Fitting an antibody Fv to an F5/8 type C domain

How can an antibody hold a surface where aromatic, aliphatic and charged side chains share a few strands, bordered by loops of mostly small, polar residues? Covering the nonpolar groups is favorable, but any charge or polar group buried with them needs a partner to replace the water it loses. This is the problem posed by a site on the F5/8 type C domain-containing protein from an unclassified Emticicia. All structures and outcomes here are computed predictions, and real binding may differ.

Target sequence: MKKLLTTITFLVISIGAMAQAKLKPTPTTGLLTNASYAYASVYAPIKSTGFSPTAVTIQLNLAKGTGTPAGYASIQGSVDGISYEKIGTDSVAISNTTTQLKIWKLTTHAYPWYRVRLIGSGTQSTAFNAWIHVN

Starting design: VH: QVQLQQSGAELVKPGASVKISCKASGYTFTDYNINWVKQRPGKGLEWIGQIYPYDGKTNYNGKFKGKATLTADKSSSTAYMQFSSLTSEDSAVYFCARQINKKSFGLDYWGQGTTLTVSS VL: DIQMTQTTSSLSASLGDRVSISCRASQDIDKELNWYQQKPDGTVKLLIHYTDKLQSGVPSRFSGSGFGTDYSLTITNLEQEDIATYFCQQYYDFPWTFGAGTKLEIK

Backbone model:
């Protein structure tokens, strides 16, 4: 089901229309817990027509389930989808709030792979969802 | 003061099982993950896995999945590591260590180590 | 798995010296790196977490630095009690991995 939605989104990006895609969560539960790593990842290749994308926007939504969420999140890029590096110095502390929103705006589209990396601390069951928009 | 006291040295035969204990004191046991680390002479340190005593959730190094089992007893503030099907490759010193529970995952307090010897 | 490399297996230095111990990760670990000291009696102590954050009770003559894949531990005004093996460890991703250690000796 998610694979089909991801495929449709890729086709829209490949045709040249700018569109959003939901990032695939790891773990698949989409839950961040204590002393754990979580990711939301996507393949968003550069379009090879005469036009280059100039911007990437990544959004992260957090919804508190239980406990006292803490930790942090950042965005990363990769060429091979295996080795990732942090993009810039911009990160966000995870707050003990009902919901939290973070948007990263990048002025260049430098990687075919992007992900949000989340590091959970403190007892929690926090739902995370992320999206990408390539201009 | 934070202390992790491990059970004493074990001498066992191949194929046996062993359970090593790590008794915590000086802090709230359920607030911190306990990690287990293997050290063989000349081989450095290998992370085995971790347990969160609050809810018993574990993470294992894939090399030790199916070999090691981590448990915790909240009432006695004691973490356990059980090995099964022991071989000579399992002869090592084993440490338990407490994990910082805030901004980093450093192992801030270590037990004294438990020497396990597997020989026929 | 992320490989942590300490190319120097042992160092000899004199009391009062400044020494540096290197650690290299097989990928960018975003400064998520710890340093540990293991004394000859086998006891292990956290010195530094997150590359350069000094653990409580550790003397200020210990310091850490690095970014990306390259990290170091520096000890100034070397003292007899600093005879130990020093390990780096990444906590960027599971499984957590350690360097092979650098043994420091006083000549």
């Amino acid at each position: 089901m998610k694979k089909l939605l991801t495929t449709i989104t890729f086709l829209v990006i490949s045709i040249g229309a700018m569109a959003q895609a939901k990032l695939k969560p790891t773990p698949t539960t989409g839950l961040l817990t204590n002393a754990s790593y979580a990711y939301a990842s996507v393949y968003a290749p550069i379009k090879s027509t005469g036009f280059s994308p100039t911007a990437v926007t990544i959004q992260l939504n957090l919804a508190k389930g239980t406990g006292t969420p803490a930790g942090y999140a950042s965005i990363q890029g990769s060429v091979d989808g295996i080795s990732y590096e942090k993009i810039g110095t911009d990160s966000v502390a995870i707050s003990n709030t009902t919901t939290q929103l973070k948007i990263w705006k990048l002025t260049t589209h430098a990687y075919p792979w992007y992900r949000v990396r989340l590091i959970g601390s403190g007892t929690q069951s926090t739902a995370f969802n992320a999206w990408i928009h390539v201009n | 003061q934070v202390q992790l006291q491990q059970s004493g040295a074990e001498l066992v035969k191949p194929g046996a099982s062993v359970k090593i204990s790590c008794k915590a004191s000086g802090y709230t046991f359920t607030d911190y993950n306990i990690n287990w680390v293997k050290q063989r002479p000349g081989k450095g340190l290998e992370w085995i896995g971790q347990i969160y005593p609050y809810d018993g959730k574990t993470n294992y190094n894939g090399k030790f999945k199916g070999k090691a089992t981590l448990t915790a007893d909240k009432s006695s503030s004691t973490a356990y590591m059980q090995f099964s099907s022991l071989t000579s490759e399992d002869s090592a010193v084993y440490f338990c260590a407490r994990q910082i529970n805030k901004k980093s995952f450093g192992l801030d307090y270590w037990g004294q180590g438990t020497t396990l010897t597997v020989s026929s | 798995d992320i490989q942590m490399t300490q190319t120097t297996s042992s160092l000899s230095a004199s009391l009062g010296d400044r020494v540096s111990i290197s650690c290299r990760a097989s990928q960018d670990i975003d400064k998520e790196l710890n340093w540990y000291q293991q004394k000859p009696d086998g006891t292990v102590k956290l010195l530094i977490h997150y590359t350069d954050k000094l653990q409580s009770g550790v003397p200020s003559r210990f310091s850490g630095s690095g970014f990306g894949t390259d990290y170091s531990l520096t000890i100034t005004n070397l003292e007899q009690e600093d005879i130990a093996t020093y390990f780096c460890q990444q906590y960027y991703d599971f499984p957590w991995t350690f360097g092979a250690g650098t043994k420091l000796e006083i000549k």

Binder residues are marked VH or VL and numbered sequentially along each chain, without an antibody numbering scheme. The starting design is the current lead until a mutant outranks it.

What follows from changing VL glutamate 32 to tryptophan in CDR-L1 and VL tyrosine 92 to glutamine in CDR-L3? The mutant ranks far worse and is dropped. In the current lead, VL Glu32 forms a salt bridge with target Arg117 and lies against target Tyr72, hydrogen-bonding to it. VL Tyr92 hydrogen-bonds to target Gln76 and holds the same arginine through packing and a backbone hydrogen bond. The mutant cannot be placed reliably, plausibly because both partners of that arginine change at once.

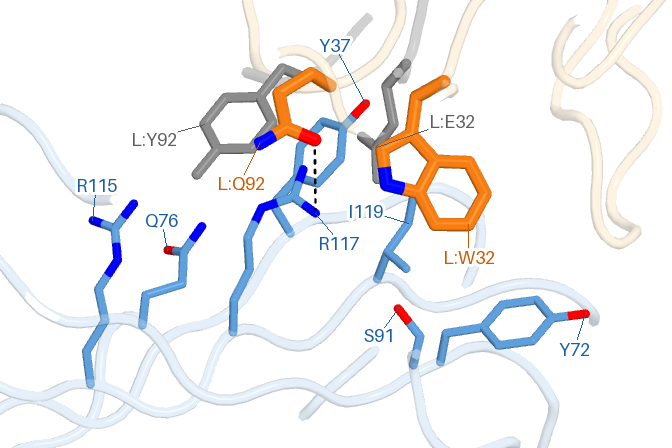
VL glutamate 32 to tryptophan and tyrosine 92 to glutamine, with old side chains gray, new ones orange, and target residues including Tyr72, Gln76 and Arg117 blue. Each close-up shows one of several predicted models, with close polar atoms joined by dashes; a bond that most other predictions lack is treated as absent in the text.

What about VL glutamate 32 to aspartate alone? This also ranks far lower, with no dependable binding geometry. Aspartate keeps the charge but is one methylene shorter, which suggests that the carboxylate needs glutamate's reach to engage target Arg117 and Tyr72.

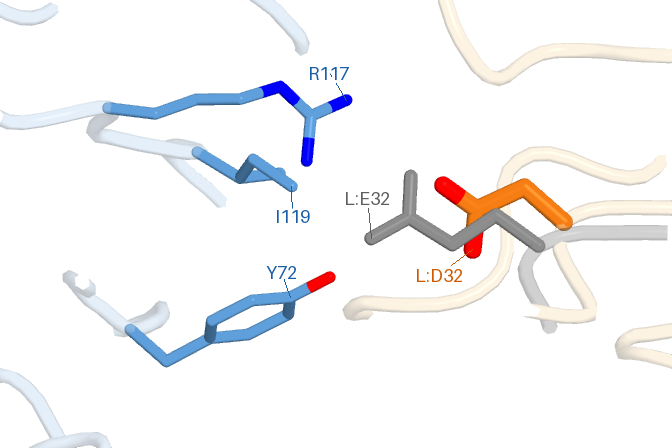
VL glutamate 32 to aspartate beside target Tyr72, Arg117 and Ile119.

How does VH lysine 102 to tyrosine, in CDR-H3, fare? It ranks better and becomes the current lead. The lysine only grazes target Ser121, while the tyrosine brushes both Ala70 and Ser121. A neutral ring may suit this uncharged patch, though such faint contacts explain little.

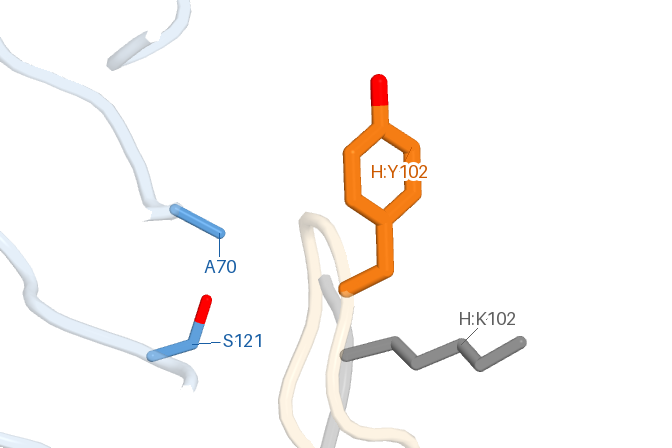
VH lysine 102 to tyrosine near target Ala70 and Ser121.

What does the neighboring replacement, VH lysine 103 to proline, do? The mutant ranks far worse and is set aside. The lysine makes only glancing contact with target Tyr72, yet the proline mutant has no trustworthy pose. Proline restricts the backbone, so altered loop shape is a possible cause, but the contacts do not settle it.

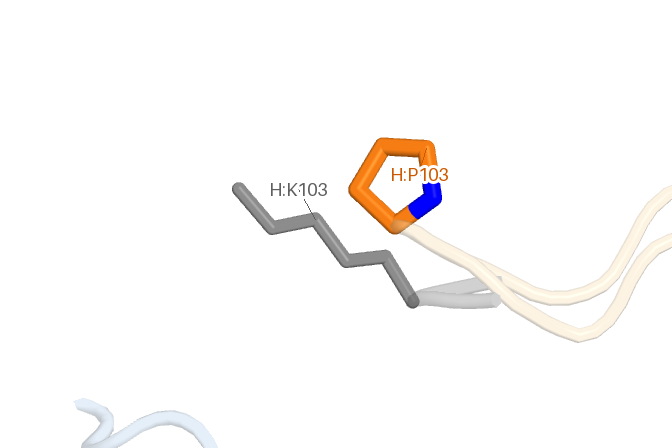
VH lysine 103 to proline, overlaid on the earlier design's pose.

Where does a mutant land with VH asparagine 101 to serine in CDR-H3 and VL phenylalanine 94 to leucine in CDR-L3? It ranks lower, so neither is kept. Where VH Asn101 skims target Ser121 and Gly122, the serine makes backbone hydrogen bonds with them. VL Leu94 rests on target Tyr37 as the phenylalanine does, and VH Phe105 gains packing there. These added contacts do not account for the decline. Leucine may be a poorer partner for the tyrosine ring, but its effect is not isolated.

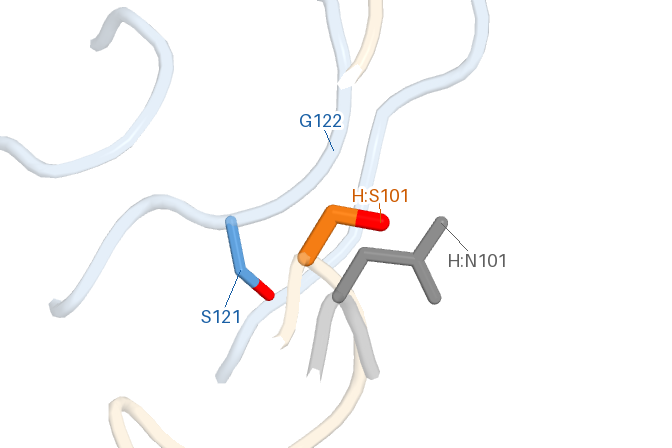
VH asparagine 101 to serine beside target Ser121 and Gly122.

What comes of VH phenylalanine 105 to serine in CDR-H3, with VL tyrosine 50 to aspartate in CDR-L2? The pair ranks far worse. In the current lead, VH Phe105 sits against target Ile119 and Ser121, while VL Tyr50 just reaches target Lys86. The mutant has no reliable placement. Serine cannot cover an isoleucine as a phenyl ring does, making lost nonpolar packing a likely cause, though the aspartate may contribute.

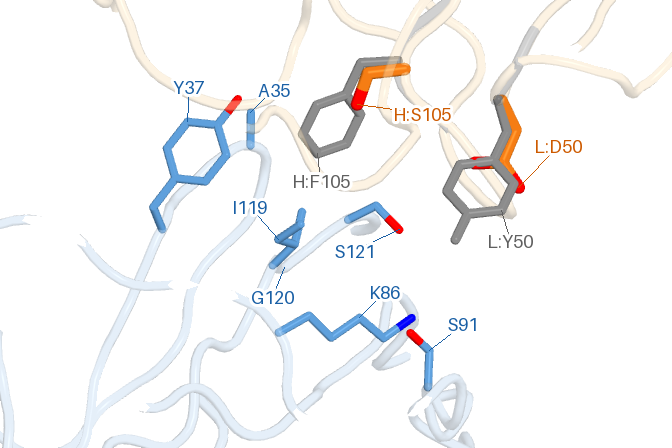
VH phenylalanine 105 to serine and VL tyrosine 50 to aspartate, overlaid on the earlier pose, with target residues including Lys86, Ile119 and Ser121.

And if VL tyrosine 50 to aspartate comes with VH glutamine 50 to isoleucine, in CDR-H2? Again the result ranks far lower. Either side chain at VH 50 only brushes target Ala35, and VL Asp50 makes no lasting contact, even with the positive target Lys86. These small differences leave the large drop unexplained, though the original residues might support neighboring loops.

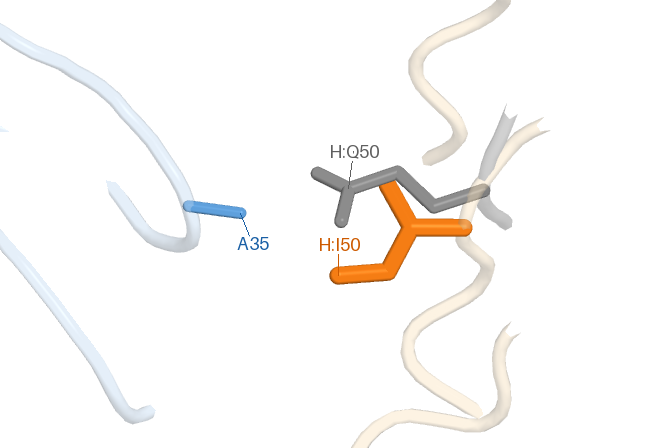
VH glutamine 50 to isoleucine near target Ala35.

What happens when VH glutamine 99 to methionine accompanies VH lysine 103 to proline in CDR-H3? This mutant ranks higher, and both replacements enter the current lead. Before and after, VH 99 lightly touches target Ala35 and VH 103 lightly touches target Tyr72. The gains lie elsewhere: VH Tyr102 now presses on target Gly71, and VH Phe105 on target Tyr37. Since the proline alone ranks far worse, methionine appears to change how the loop accommodates it, perhaps presenting both rings better. Methionine alone is untested.

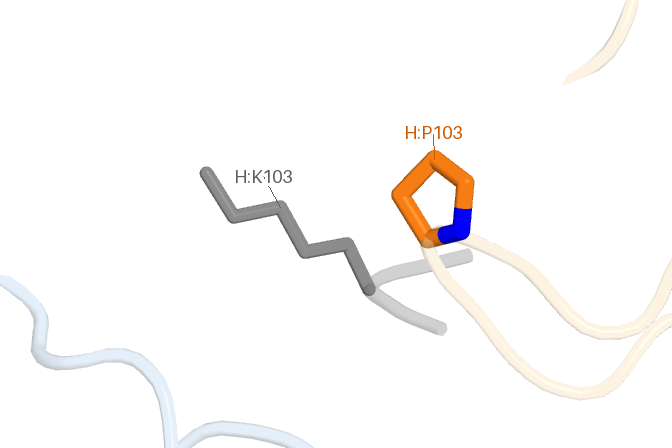
VH lysine 103 to proline, with no target residue close enough to draw.

How does VH tyrosine 52 to glutamine, in CDR-H2, compare? It ranks far worse. The tyrosine lies against target Asn34 and Thr123 and hydrogen-bonds to the threonine's side chain and backbone. Glutamine keeps the packing with Asn34 and adds a hydrogen bond to it, but loses Thr123. A rigid ring spanning both loop residues seems worth more than that new bond.

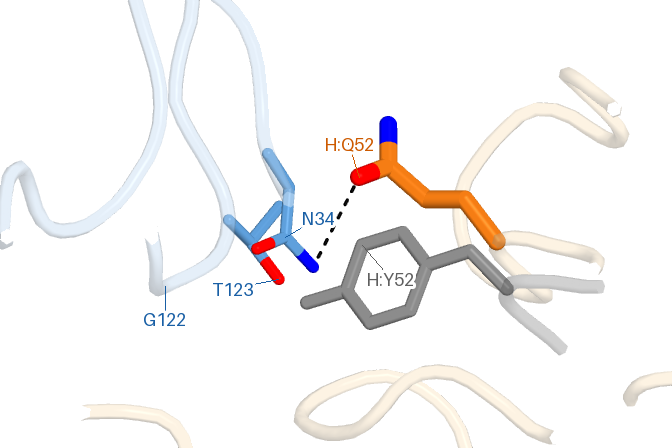
VH tyrosine 52 to glutamine with target Asn34, Gly122 and Thr123.

What results from VH tyrosine 102 to histidine in CDR-H3, plus VL aspartate 93 to methionine in CDR-L3? The combination ranks better and takes over as the current lead. VH Tyr102 packs against target Gly71 and Tyr72, whereas histidine merely grazes Ser121. VL Asp93 skims target Tyr37 and Tyr39, and methionine only Tyr37. Elsewhere, VL Glu32 gains packing on target Tyr72, while VH Tyr52 loses its bond to the backbone of target Thr123. This mixed exchange does not clearly explain the gain, and neither replacement can take sole credit.

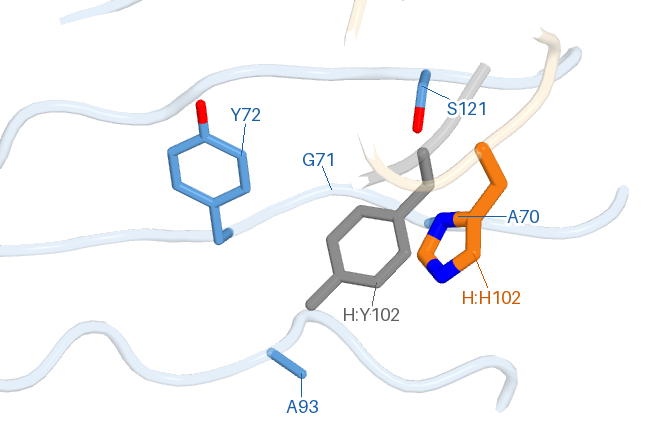
VH tyrosine 102 to histidine among target residues including Gly71, Tyr72 and Ser121.

What is the effect of VH asparagine 59 to tryptophan in CDR-H2, with VH phenylalanine 105 to aspartate? The mutant ranks far lower, and its pose is uncertain. VH Asn59 scarcely meets target Ala35, but VH Phe105 now covers target Ala35, Tyr37, Ile119 and Ser121. Burying a carboxylate on this largely nonpolar patch is probably costly, and the bulky tryptophan could add crowding.

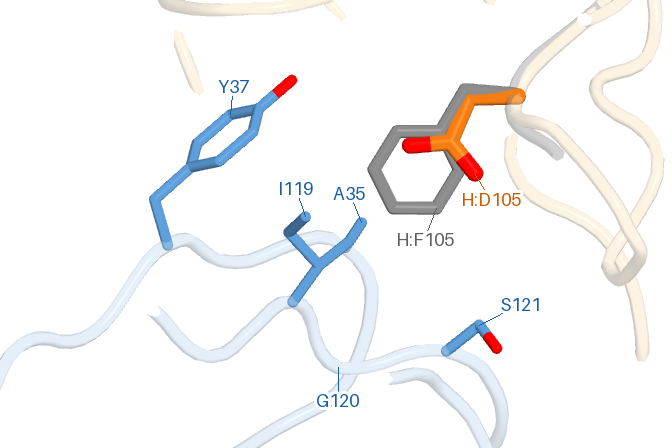
VH phenylalanine 105 to aspartate, overlaid on the earlier pose, with target residues including Ala35, Tyr37 and Ile119.

How about VH phenylalanine 105 to glutamine, with VL tyrosine 91 to glutamine in CDR-L3? This ranks far worse too. VH Gln105 keeps no consistent hold on the target, while the backbone hydrogen bond from VL 91 to target Tyr37 survives. The binder shifts, and target Asn34 trades its hydrogen bond with VH Asn33 for one with VH Asp55. That fits an anchoring role for VH Phe105, although every replacement of it comes with a second change.

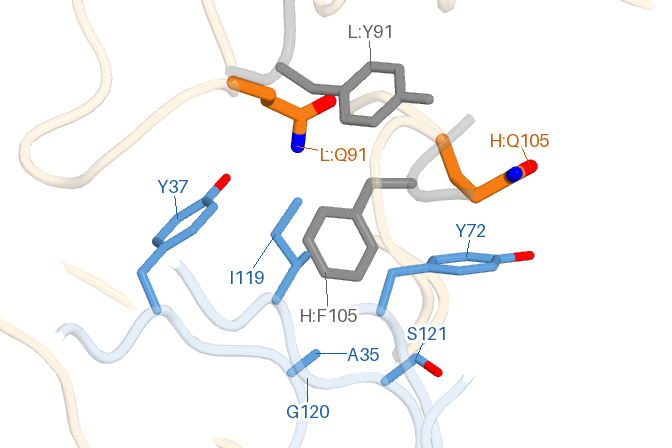
VH phenylalanine 105 to glutamine and VL tyrosine 91 to glutamine, with target residues including Tyr37, Tyr72 and Ile119.

Where do VH asparagine 33 to glutamine in CDR-H1 and VH asparagine 101 to histidine in CDR-H3 leave the design? It ranks far lower than the current lead. The hydrogen bond from VH Asn33 to target Asn34 gives way to faint contact with Asn34 and Ala35. VH 101 moves from skimming target Ser121 and Gly122 to leaning on Asn34. The longer amide may misalign the bond, or the histidine may crowd it.

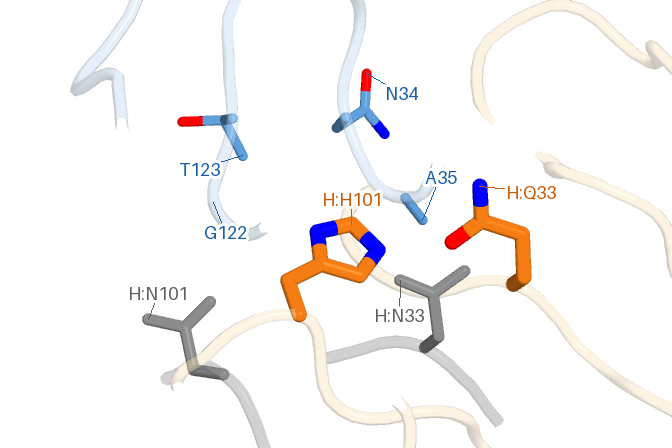
VH asparagine 33 to glutamine and asparagine 101 to histidine near target Asn34, Ala35, Gly122 and Thr123.

What if VL aspartate 30 to glutamate, in CDR-L1, is paired with VL tyrosine 92 to arginine? The mutant ranks far worse and cannot be positioned with confidence. In the current lead, VL Asp30 rests against target Lys86 in a salt bridge, and VL Tyr92 engages target Gln76 and Arg117. A new arginine might repel Arg117, and the longer acid might fit Lys86 less well, but these effects cannot be separated.

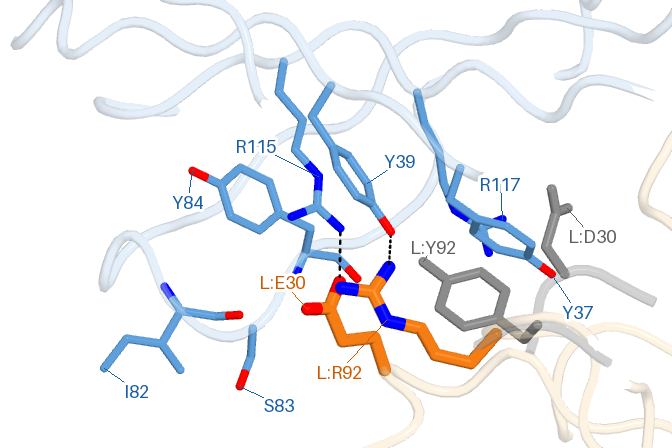
VL aspartate 30 to glutamate and tyrosine 92 to arginine, with target residues including Tyr84, Arg115 and Arg117.

How does VH tyrosine 52 to threonine fare alongside VL phenylalanine 94 to leucine? The pair ranks far lower and is not kept. VH Thr52 still meets target Asn34 but loses the hydrogen bond to Thr123, while VL Leu94 stays against target Tyr37. VH Asn101 gains a hydrogen bond to the backbone of target Gly122, and VH Phe105 gains packing on target Gly120, apparently without compensating. As with glutamine at VH 52, losing Thr123 is a plausible cause, though the leucine may share responsibility.

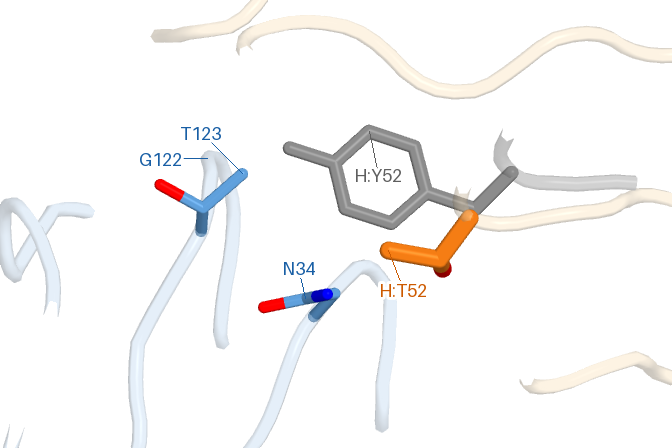
VH tyrosine 52 to threonine with target Asn34, Gly122 and Thr123.

The best design overall carries VH glutamine 99 to methionine, VH lysine 102 to histidine, VH lysine 103 to proline and VL aspartate 93 to methionine. It ranks far better than the start, and its interface is predicted with confidence.

Final design: VH: QVQLQQSGAELVKPGASVKISCKASGYTFTDYNINWVKQRPGKGLEWIGQIYPYDGKTNYNGKFKGKATLTADKSSSTAYMQFSSLTSEDSAVYFCARMINHPSFGLDYWGQGTTLTVSS VL: DIQMTQTTSSLSASLGDRVSISCRASQDIDKELNWYQQKPDGTVKLLIHYTDKLQSGVPSRFSGSGFGTDYSLTITNLEQEDIATYFCQQYYMFPWTFGAGTKLEIK

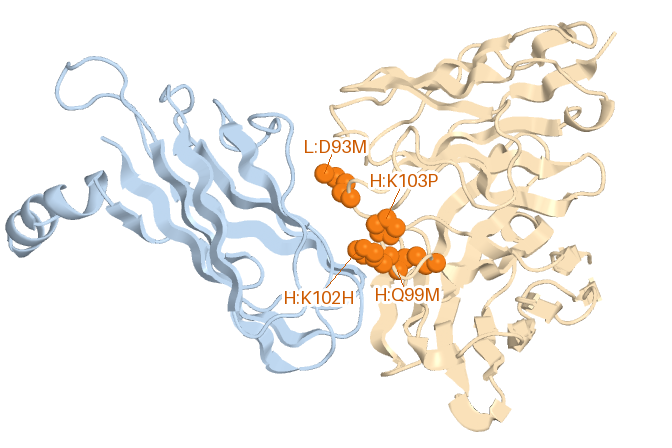
The whole final complex, with the target pale blue, the binder pale orange and side chains that differ from the start as orange spheres.

Against this target, the predictions favor aromatic cover for the strands: VH Phe105 over target Ala35, Tyr37 and Ile119, and VL Phe94 against Tyr37, which also hydrogen-bonds with VL Trp96 and the backbone of VL Tyr91. At the target's positive charges, they favor the full reach of VL Glu32 and the ring of VL Tyr92 for Arg117, and VL Asp30 for Lys86. The target's polar loops are held by VH Tyr52 spanning Asn34 and Thr123, supported by VH Asn33 at Asn34, VH Tyr54 at Thr123 and VH Lys57 at Thr33.

The predicted gains come from positions around these contacts, in CDR-H3 and possibly at VL 93, with proline at VH 103 favored only alongside methionine at VH 99. The predictions argue against shortening VL Glu32 or removing the ring of VH Tyr52. On the evidence of paired replacements, they also discourage polar side chains at VH 105, aspartate at VL 50, leucine at VL 94 and the loss of VL Tyr92.